# Fitting a nanobody to a DUF3892 surface

How can one binder satisfy oily and charged side chains that lie side by side? A DUF3892 domain-containing protein from Mucilaginibacter poses this problem, offering aromatic rings next to arginine, glutamate and lysine. Every structure and binding verdict here comes from computation rather than experiment.

Target sequence: MAVLRQVSCVTKRNYYFDPHEIIKSFGGEYLGFPWELPDYMVLHYIKTGMEKYYVQYGGRKIKIVVASHNGKEYLKAETDDYSPDTLLALPDCDVLKVVR

Starting nanobody: QVQLVESGGGLVQAGGSLRLSCAASGSPISNYDVGWYRQAPGKQRELVAAIFPRIGINYADSVKGRFTISRDNAKNTVYLQMNSLKPGDTAVYYCNLKRPTDDDDSNYWGQGTQVTVSS

Predicted structure:
Amino acid sequence: MAVLRQVSCVTKRNYYFDPHEIIKSFGGEYLGFPWELPDYMVLHYIKTGMEKYYVQYGGRKIKIVVASHNGKEYLKAETDDYSPDTLLALPDCDVLKVVR
Amino acid sequence: QVQLVESGGGLVQAGGSLRLSCAASGSPISNYDVGWYRQAPGKQRELVAAIFPRIGINYADSVKGRFTISRDNAKNTVYLQMNSLKPGDTAVYYCNLKRPTDDDDSNYWGQGTQVTVSS
Repeated sequence: MAVLRQVSCVTKRNYYFDPHEIIKSFGGEYLGFPWELPDYMVLHYIKTGMEKYYVQYGGRKIKIVVASHNGKEYLKAETDDYSPDTLLALPDCDVLKVVR
Repeated sequence: QVQLVESGGGLVQAGGSLRLSCAASGSPISNYDVGWYRQAPGKQRELVAAIFPRIGINYADSVKGRFTISRDNAKNTVYLQMNSLKPGDTAVYYCNLKRPTDDDDSNYWGQGTQVTVSS
């Protein structure tokens, strides 16, 4: 049974502009401790059933799911269309670490 | 149903060391977020150290560099190595296993083990 974790921040790649490829990492805070994982590890944990991830939006948990664009897998909120706009609206994880 | 039994507490002089153990039964600990909490009289229970599978190992600022959490999956046991103990570390220490899922929020506690650090 997969552990369910809240994502509350992302980091973005500097050199691209396609929204399907822009997110480099996913992170959040759990019990007061920050965490961050590269996109390929999040993808791996979802595909192997080890973890599930969600974003909190409008008081609701929205699952993060694997999607495909031009033969390449990426991650989006379940309610997003092609562009992962809900995820892209999250704060940058580096900003959340500034006071540590 | 998961049950947790802590051991290894006791009285120790400041600067000393203790190793706490938490033996789990009923489910493999590898499937859980594992943690050690402590509670001093009249204070709220606070998280001291945790292993969150796949996302990291974390410590409260007050114990960083002095305490080490670890686990032995074959023995189904969680440990807390406590070095350079201070009187402020005096508390009952509790082992905790958590696993939030779509269907359920598993959350198990032991009965606790007393640690007393004398000056």

Numbering is sequential along each chain, not by an antibody scheme. Residues belong to the binder unless marked as the target's. Each mutant is built from and compared with the template, the best design so far.

## The aromatic patch and its neighbours

N58 in CDR2 rests against target F33, and T101 in CDR3 against target M1. How does N58D+T101V affect the predicted favourability of binding? It falls sharply. No reliable binding pose emerges, so contacts cannot show which change is responsible.

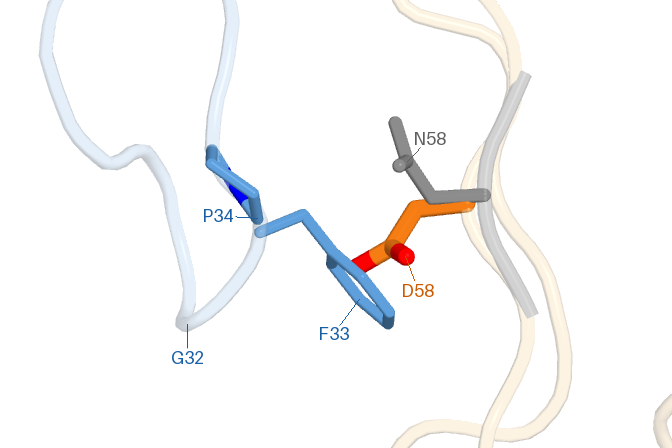
N58D is laid onto the template's pose near target G32, F33 and P34, with the old side chain gray, the new one orange and the target blue. Here and below, any dashes link polar atoms that lie close in one sampled model; some don't hold up in repeat predictions, and the text doesn't count them.

D33 in CDR1 forms a salt bridge with target R5 and both touches and hydrogen-bonds to target Y30. What does D33T do to predicted affinity? It reduces it greatly, leaving the pose uncertain. Neutral threonine cannot pair charges with arginine, a likely cause.

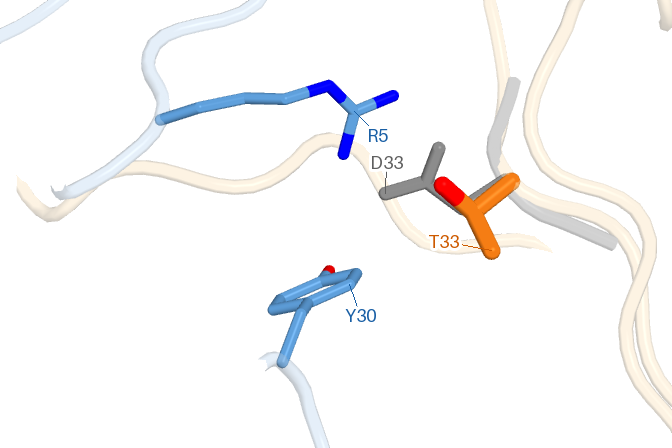
D33T is laid onto the template's pose beside target R5 and Y30.

Does D33Y+T101Y, replacing the partners of target R5, Y30 and M1, weaken or strengthen the modelled grip? It weakens it severely, with no dependable pose. Losing the aspartate may suffice, though either ring could contribute.

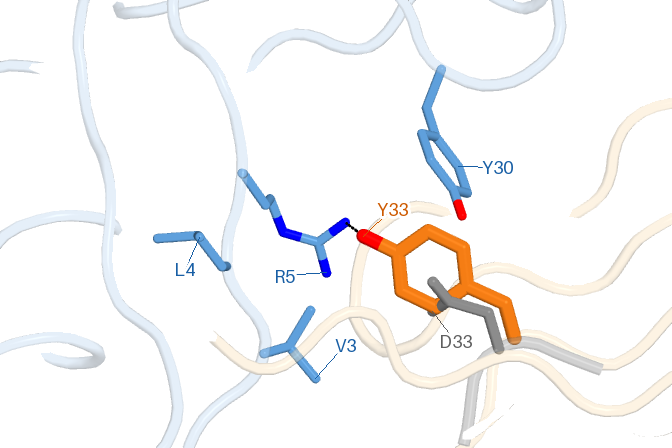
D33Y is shown with target V3, L4, R5 and Y30.

## CDR2 and the charged contacts

R54 in CDR2 lies against target Y45, M50 and E51, pairing with E51 and hydrogen-bonding to M50's backbone, despite the like charge of target R5 nearby. D102 in CDR3 pairs with target K52. Would skipping R54H+D102L mean missing a better binder? No, predicted binding declines steeply. The pose is unresolved, perhaps because both positions give up their charge.

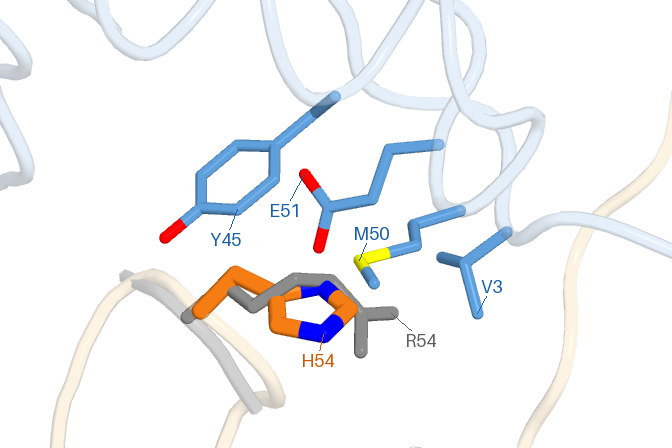
R54H is shown with target V3, Y45, M50 and E51.

Does R54Q+T101R, altering the contacts with target E51 and M1, outperform the template? No, it is predicted to do far worse, without a trustworthy pose. Glutamine cannot form the salt bridge, but the new arginine may also matter.

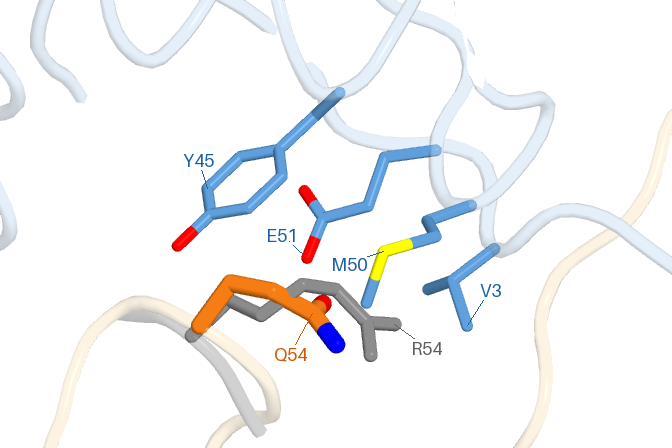
R54Q is shown with target V3, Y45, M50 and E51.

I55 in CDR2 nestles against target R5, Y30, W35 and L37. How does I55L affect the computed favourability of binding? It goes up, and this mutant becomes the template. Leucine gives up Y30 but keeps the rest, while framework L47 reaches target L31 and R99 hydrogen-bonds to target M1's backbone. Branching farther from the backbone may let the binder settle better on this largely oily patch.

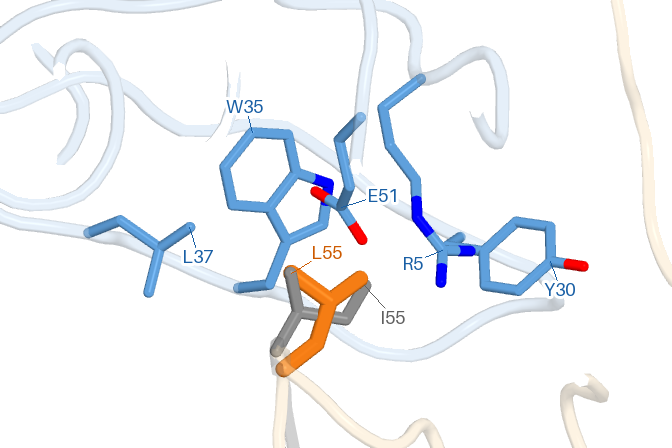
I55L is shown with target R5, Y30, W35, L37 and E51.

R54 still pairs with target E51, and N58 still meets target F33. What does R54H+N58M do to predicted affinity? It reduces it greatly. Both new side chains keep their neighbours, and D102 gains target K63, but the E51 salt bridge disappears and F52 leaves target F33. Mostly neutral histidine is probably a poor substitute, though it is not tested alone.

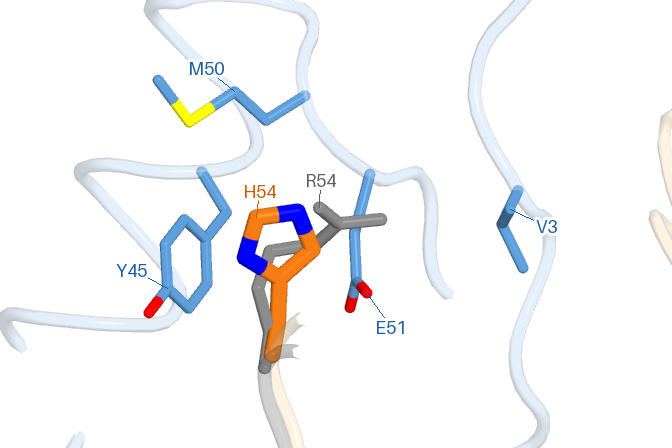
R54H is shown against target V3, Y45, M50 and E51.

## CDR3 and the lysines

P100 touches target V3 and makes a backbone hydrogen bond with target L4, while D102 pairs with target K52. Does P100I+D102E weaken or strengthen the modelled grip? It strengthens it, and both changes join the template. I100 keeps the backbone bond but leaves V3, and E102 pairs with target K52 and K63. The added charge pairing may help, but the two changes cannot be separated.

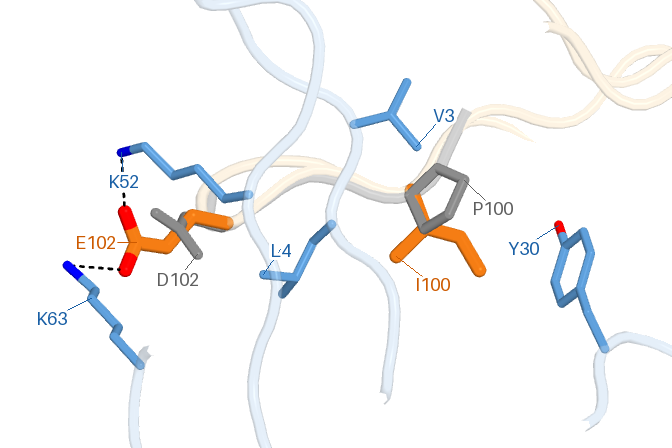
P100I+D102E is shown with target V3, L4, Y30, K52 and K63.

N31 in CDR1 has no steady partner, whereas E102 engages those lysines. Would skipping N31E+E102D mean missing a better binder? No, predicted binding is about the same, so the template stays. E31 finds no partner, and D102 reaches both lysines, suggesting that charge matters more than length here.

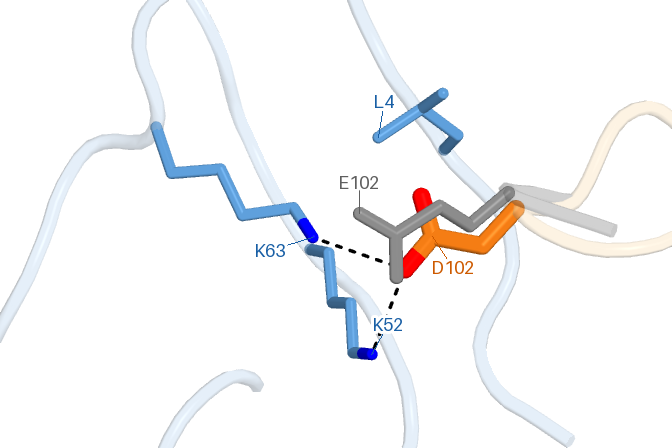
E102D is shown with target L4, K52 and K63.

## CDR2 from end to end

The backbone of P53 hydrogen-bonds to target R5, next to R54's salt bridge with target E51. Does P53L+R54S outperform the template? No, it is predicted to underperform. L53 only grazes the target, losing the backbone bond, and S54 hydrogen-bonds to target R5 and E51. L55 gains packing with target Y30 as D33 loses it. Serine's neutral bonds may not repay the lost salt bridge, and proline may have helped shape the loop.

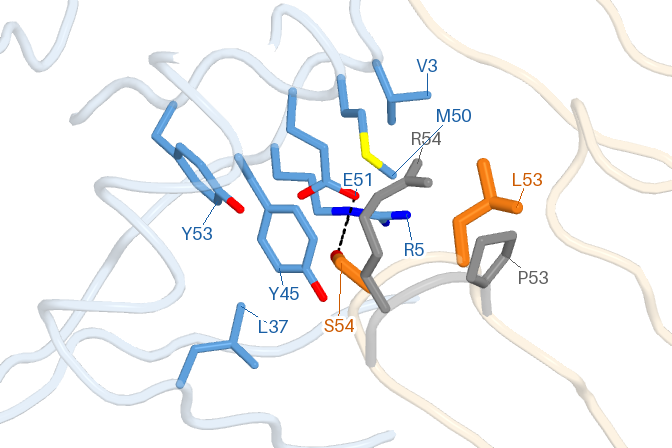
P53L+R54S is shown with target V3, R5, Y45, M50 and E51.

N58 lies against target F33, while N107 in CDR3 makes no lasting contact. How does N58F+N107D affect the computed favourability of binding? It goes up, and both changes are carried forward. F58 meets the same ring, and D107 remains unengaged. Aromatic packing is the plausible explanation, although an indirect contribution from D107 remains possible.

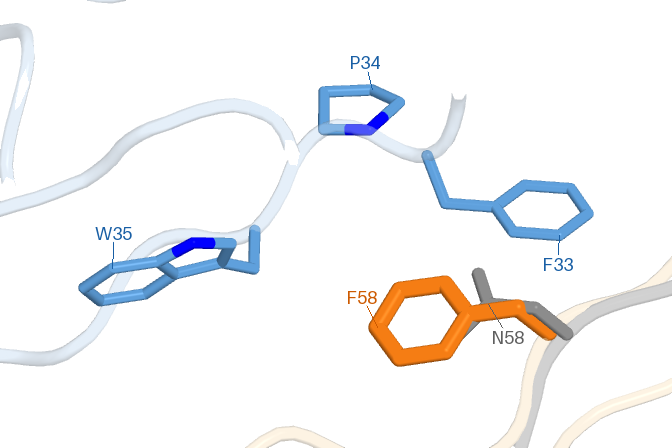
N58F is shown with target F33, P34 and W35.

## Around target R5, Y30 and L31

D33 still holds target R5 and Y30. What does D33I do to predicted affinity? It reduces it greatly. Isoleucine touches target Y30 and L31 but makes neither polar bond. N31 and I100 gain contacts, while L47 loses target L31 and F52 loses target Y30 and L31. Oily contact apparently cannot replace the carboxylate.

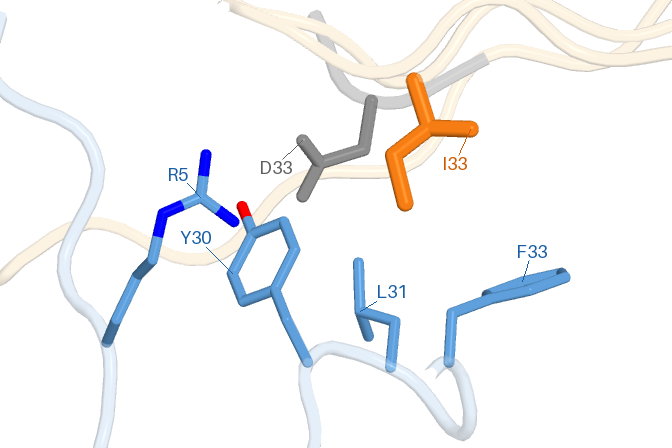
D33I is shown with target R5, Y30, L31 and F33.

N31 now just brushes target V3. Does N31L weaken or strengthen the modelled grip? Neither, and the template stays. Leucine finds no steady partner, so this position probably lies outside the working interface.

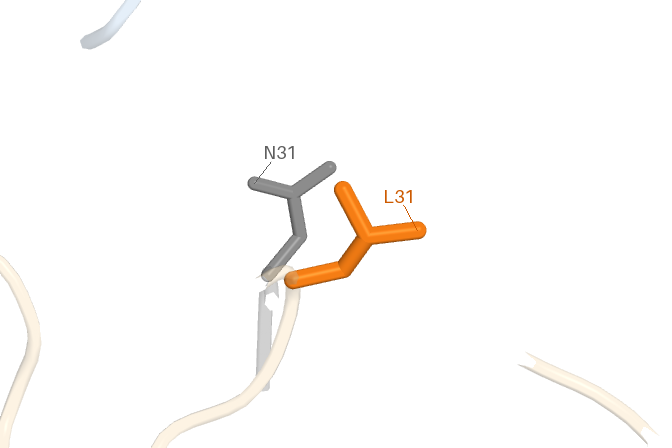
N31L is shown with no target residue close enough to draw.

D33E lengthens the acid facing target R5 and Y30. Would skipping it mean missing a better binder? No, predicted binding declines, though less than with threonine or isoleucine. Glutamate keeps aspartate's contacts, but P53 loses its backbone bond to target R5. The extra carbon may shift that arginine, so length seems to matter alongside charge.

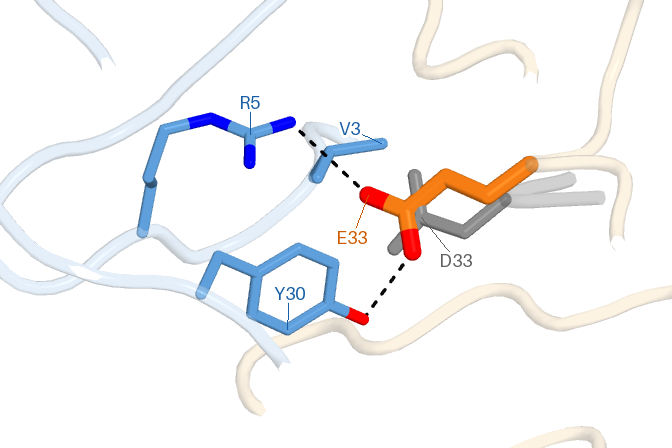
D33E is shown with target V3, R5 and Y30.

R54 pairs with target E51, while Y59 skims target F33. Does R54Y+Y59N outperform the template? No, it is predicted to do far worse. Y54 still lies against target Y45, M50 and E51, and N59 still skims F33, but the salt bridge and P53's backbone bond vanish. Every mutant lacking R54 fares worse, which suggests its charge matters, though each carries another change.

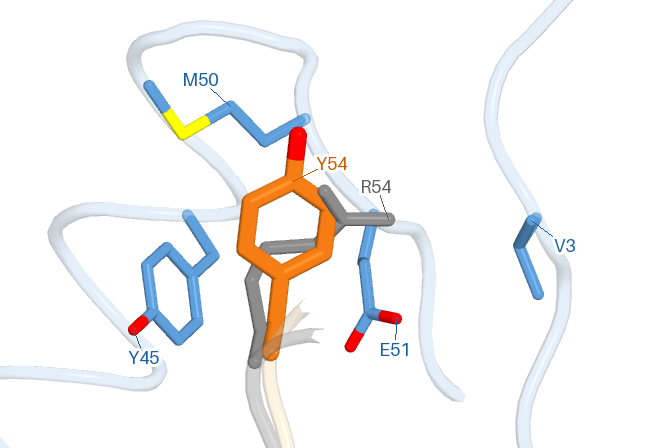
R54Y is shown with target V3, Y45, M50 and E51.

In CDR3, K98 rests on target L31 and D103 grazes target M1. How does K98L+D103E affect the computed favourability of binding? It is essentially unaffected, and neither change is kept. L98 only brushes target Y30 and L31, while E103 sits more firmly against M1. These shifts may be minor or may cancel.

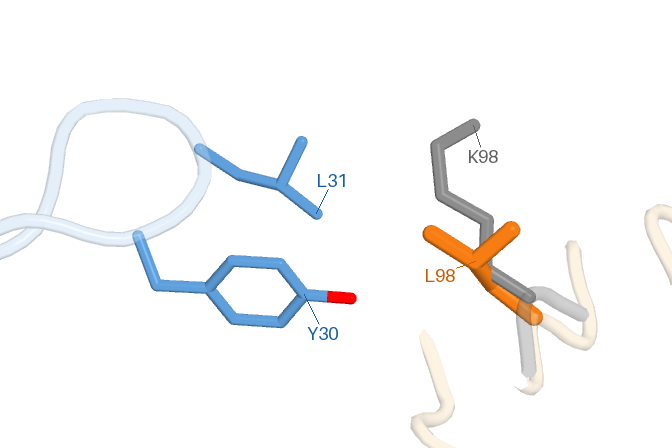
K98L is shown with target Y30 and L31.

F52 in CDR2 sits among target Y30, L31 and F33, while N31 lightly touches target V3. What does N31M+F52Y do to predicted affinity? It reduces it greatly. M31 has no steady partner. Y52 hydrogen-bonds to target L31's backbone and L55 gains packing, but D33's salt bridge breaks and L47 loses target L31 and F33. Since position 31 tolerates other changes, the added hydroxyl is the likelier cause, perhaps by displacing the interface.

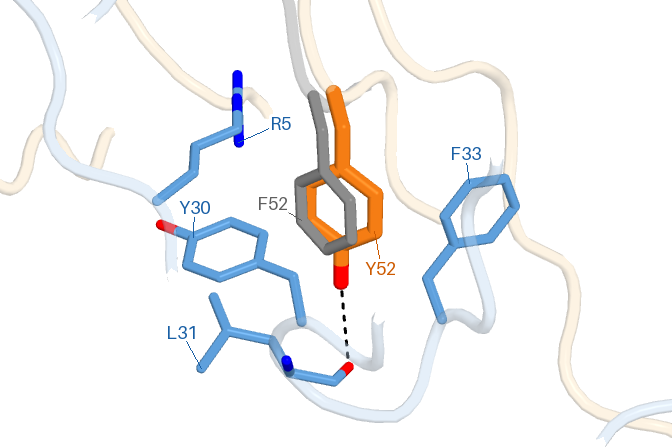
F52Y is shown with target R5, Y30, L31 and F33.

V34 in CDR1 has no lasting target contact. Does V34I weaken or strengthen the modelled grip? Neither, so the template stays. Isoleucine is equally unengaged, which probably explains the indifference.

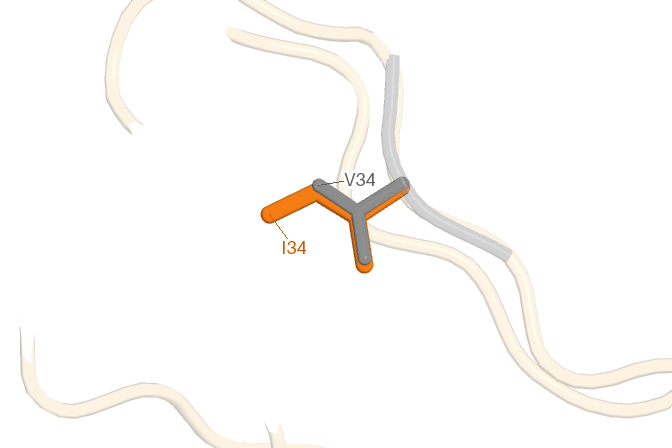
V34I is shown with no target residue near enough to draw.

## What this target wants

The best design carries I55L+N58F+P100I+D102E+N107D. It is predicted to bind far better than the start, with a confidently modelled interface.

Final nanobody: QVQLVESGGGLVQAGGSLRLSCAASGSPISNYDVGWYRQAPGKQRELVAAIFPRLGIFYADSVKGRFTISRDNAKNTVYLQMNSLKPGDTAVYYCNLKRITEDDDSDYWGQGTQVTVSS

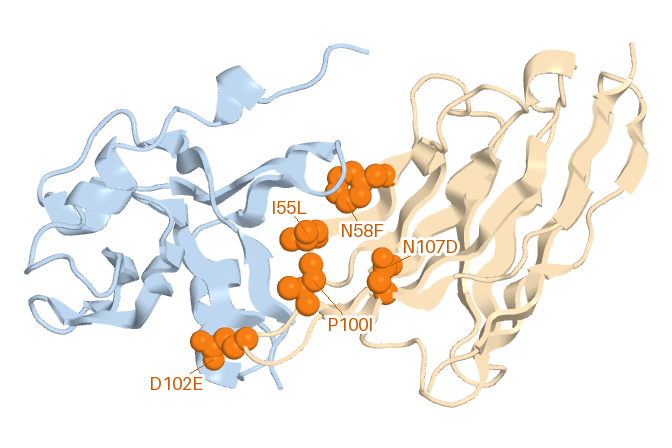
The final complex shows the target in pale blue, the binder in pale orange and the changed side chains as orange spheres.

The predictions favor an oily centre held by matched charges. Position 33 wants aspartate for target R5 and Y30. Position 54 appears to want arginine for target E51, and position 102 takes either acid for target K52 and K63. L47, F52 and F58 cover the patch around target L31 and F33, while leucine suits position 55, against target W35 and L37. The backbones of P53 and I100 secure target R5 and L4.

The predictions argue against neutralizing or lengthening D33 and, less directly, against replacing R54 or adding a hydroxyl to F52. Changes tried at 31, 34, 98 and 103 offer little. A new contact seems worth having only if the existing salt bridges survive it.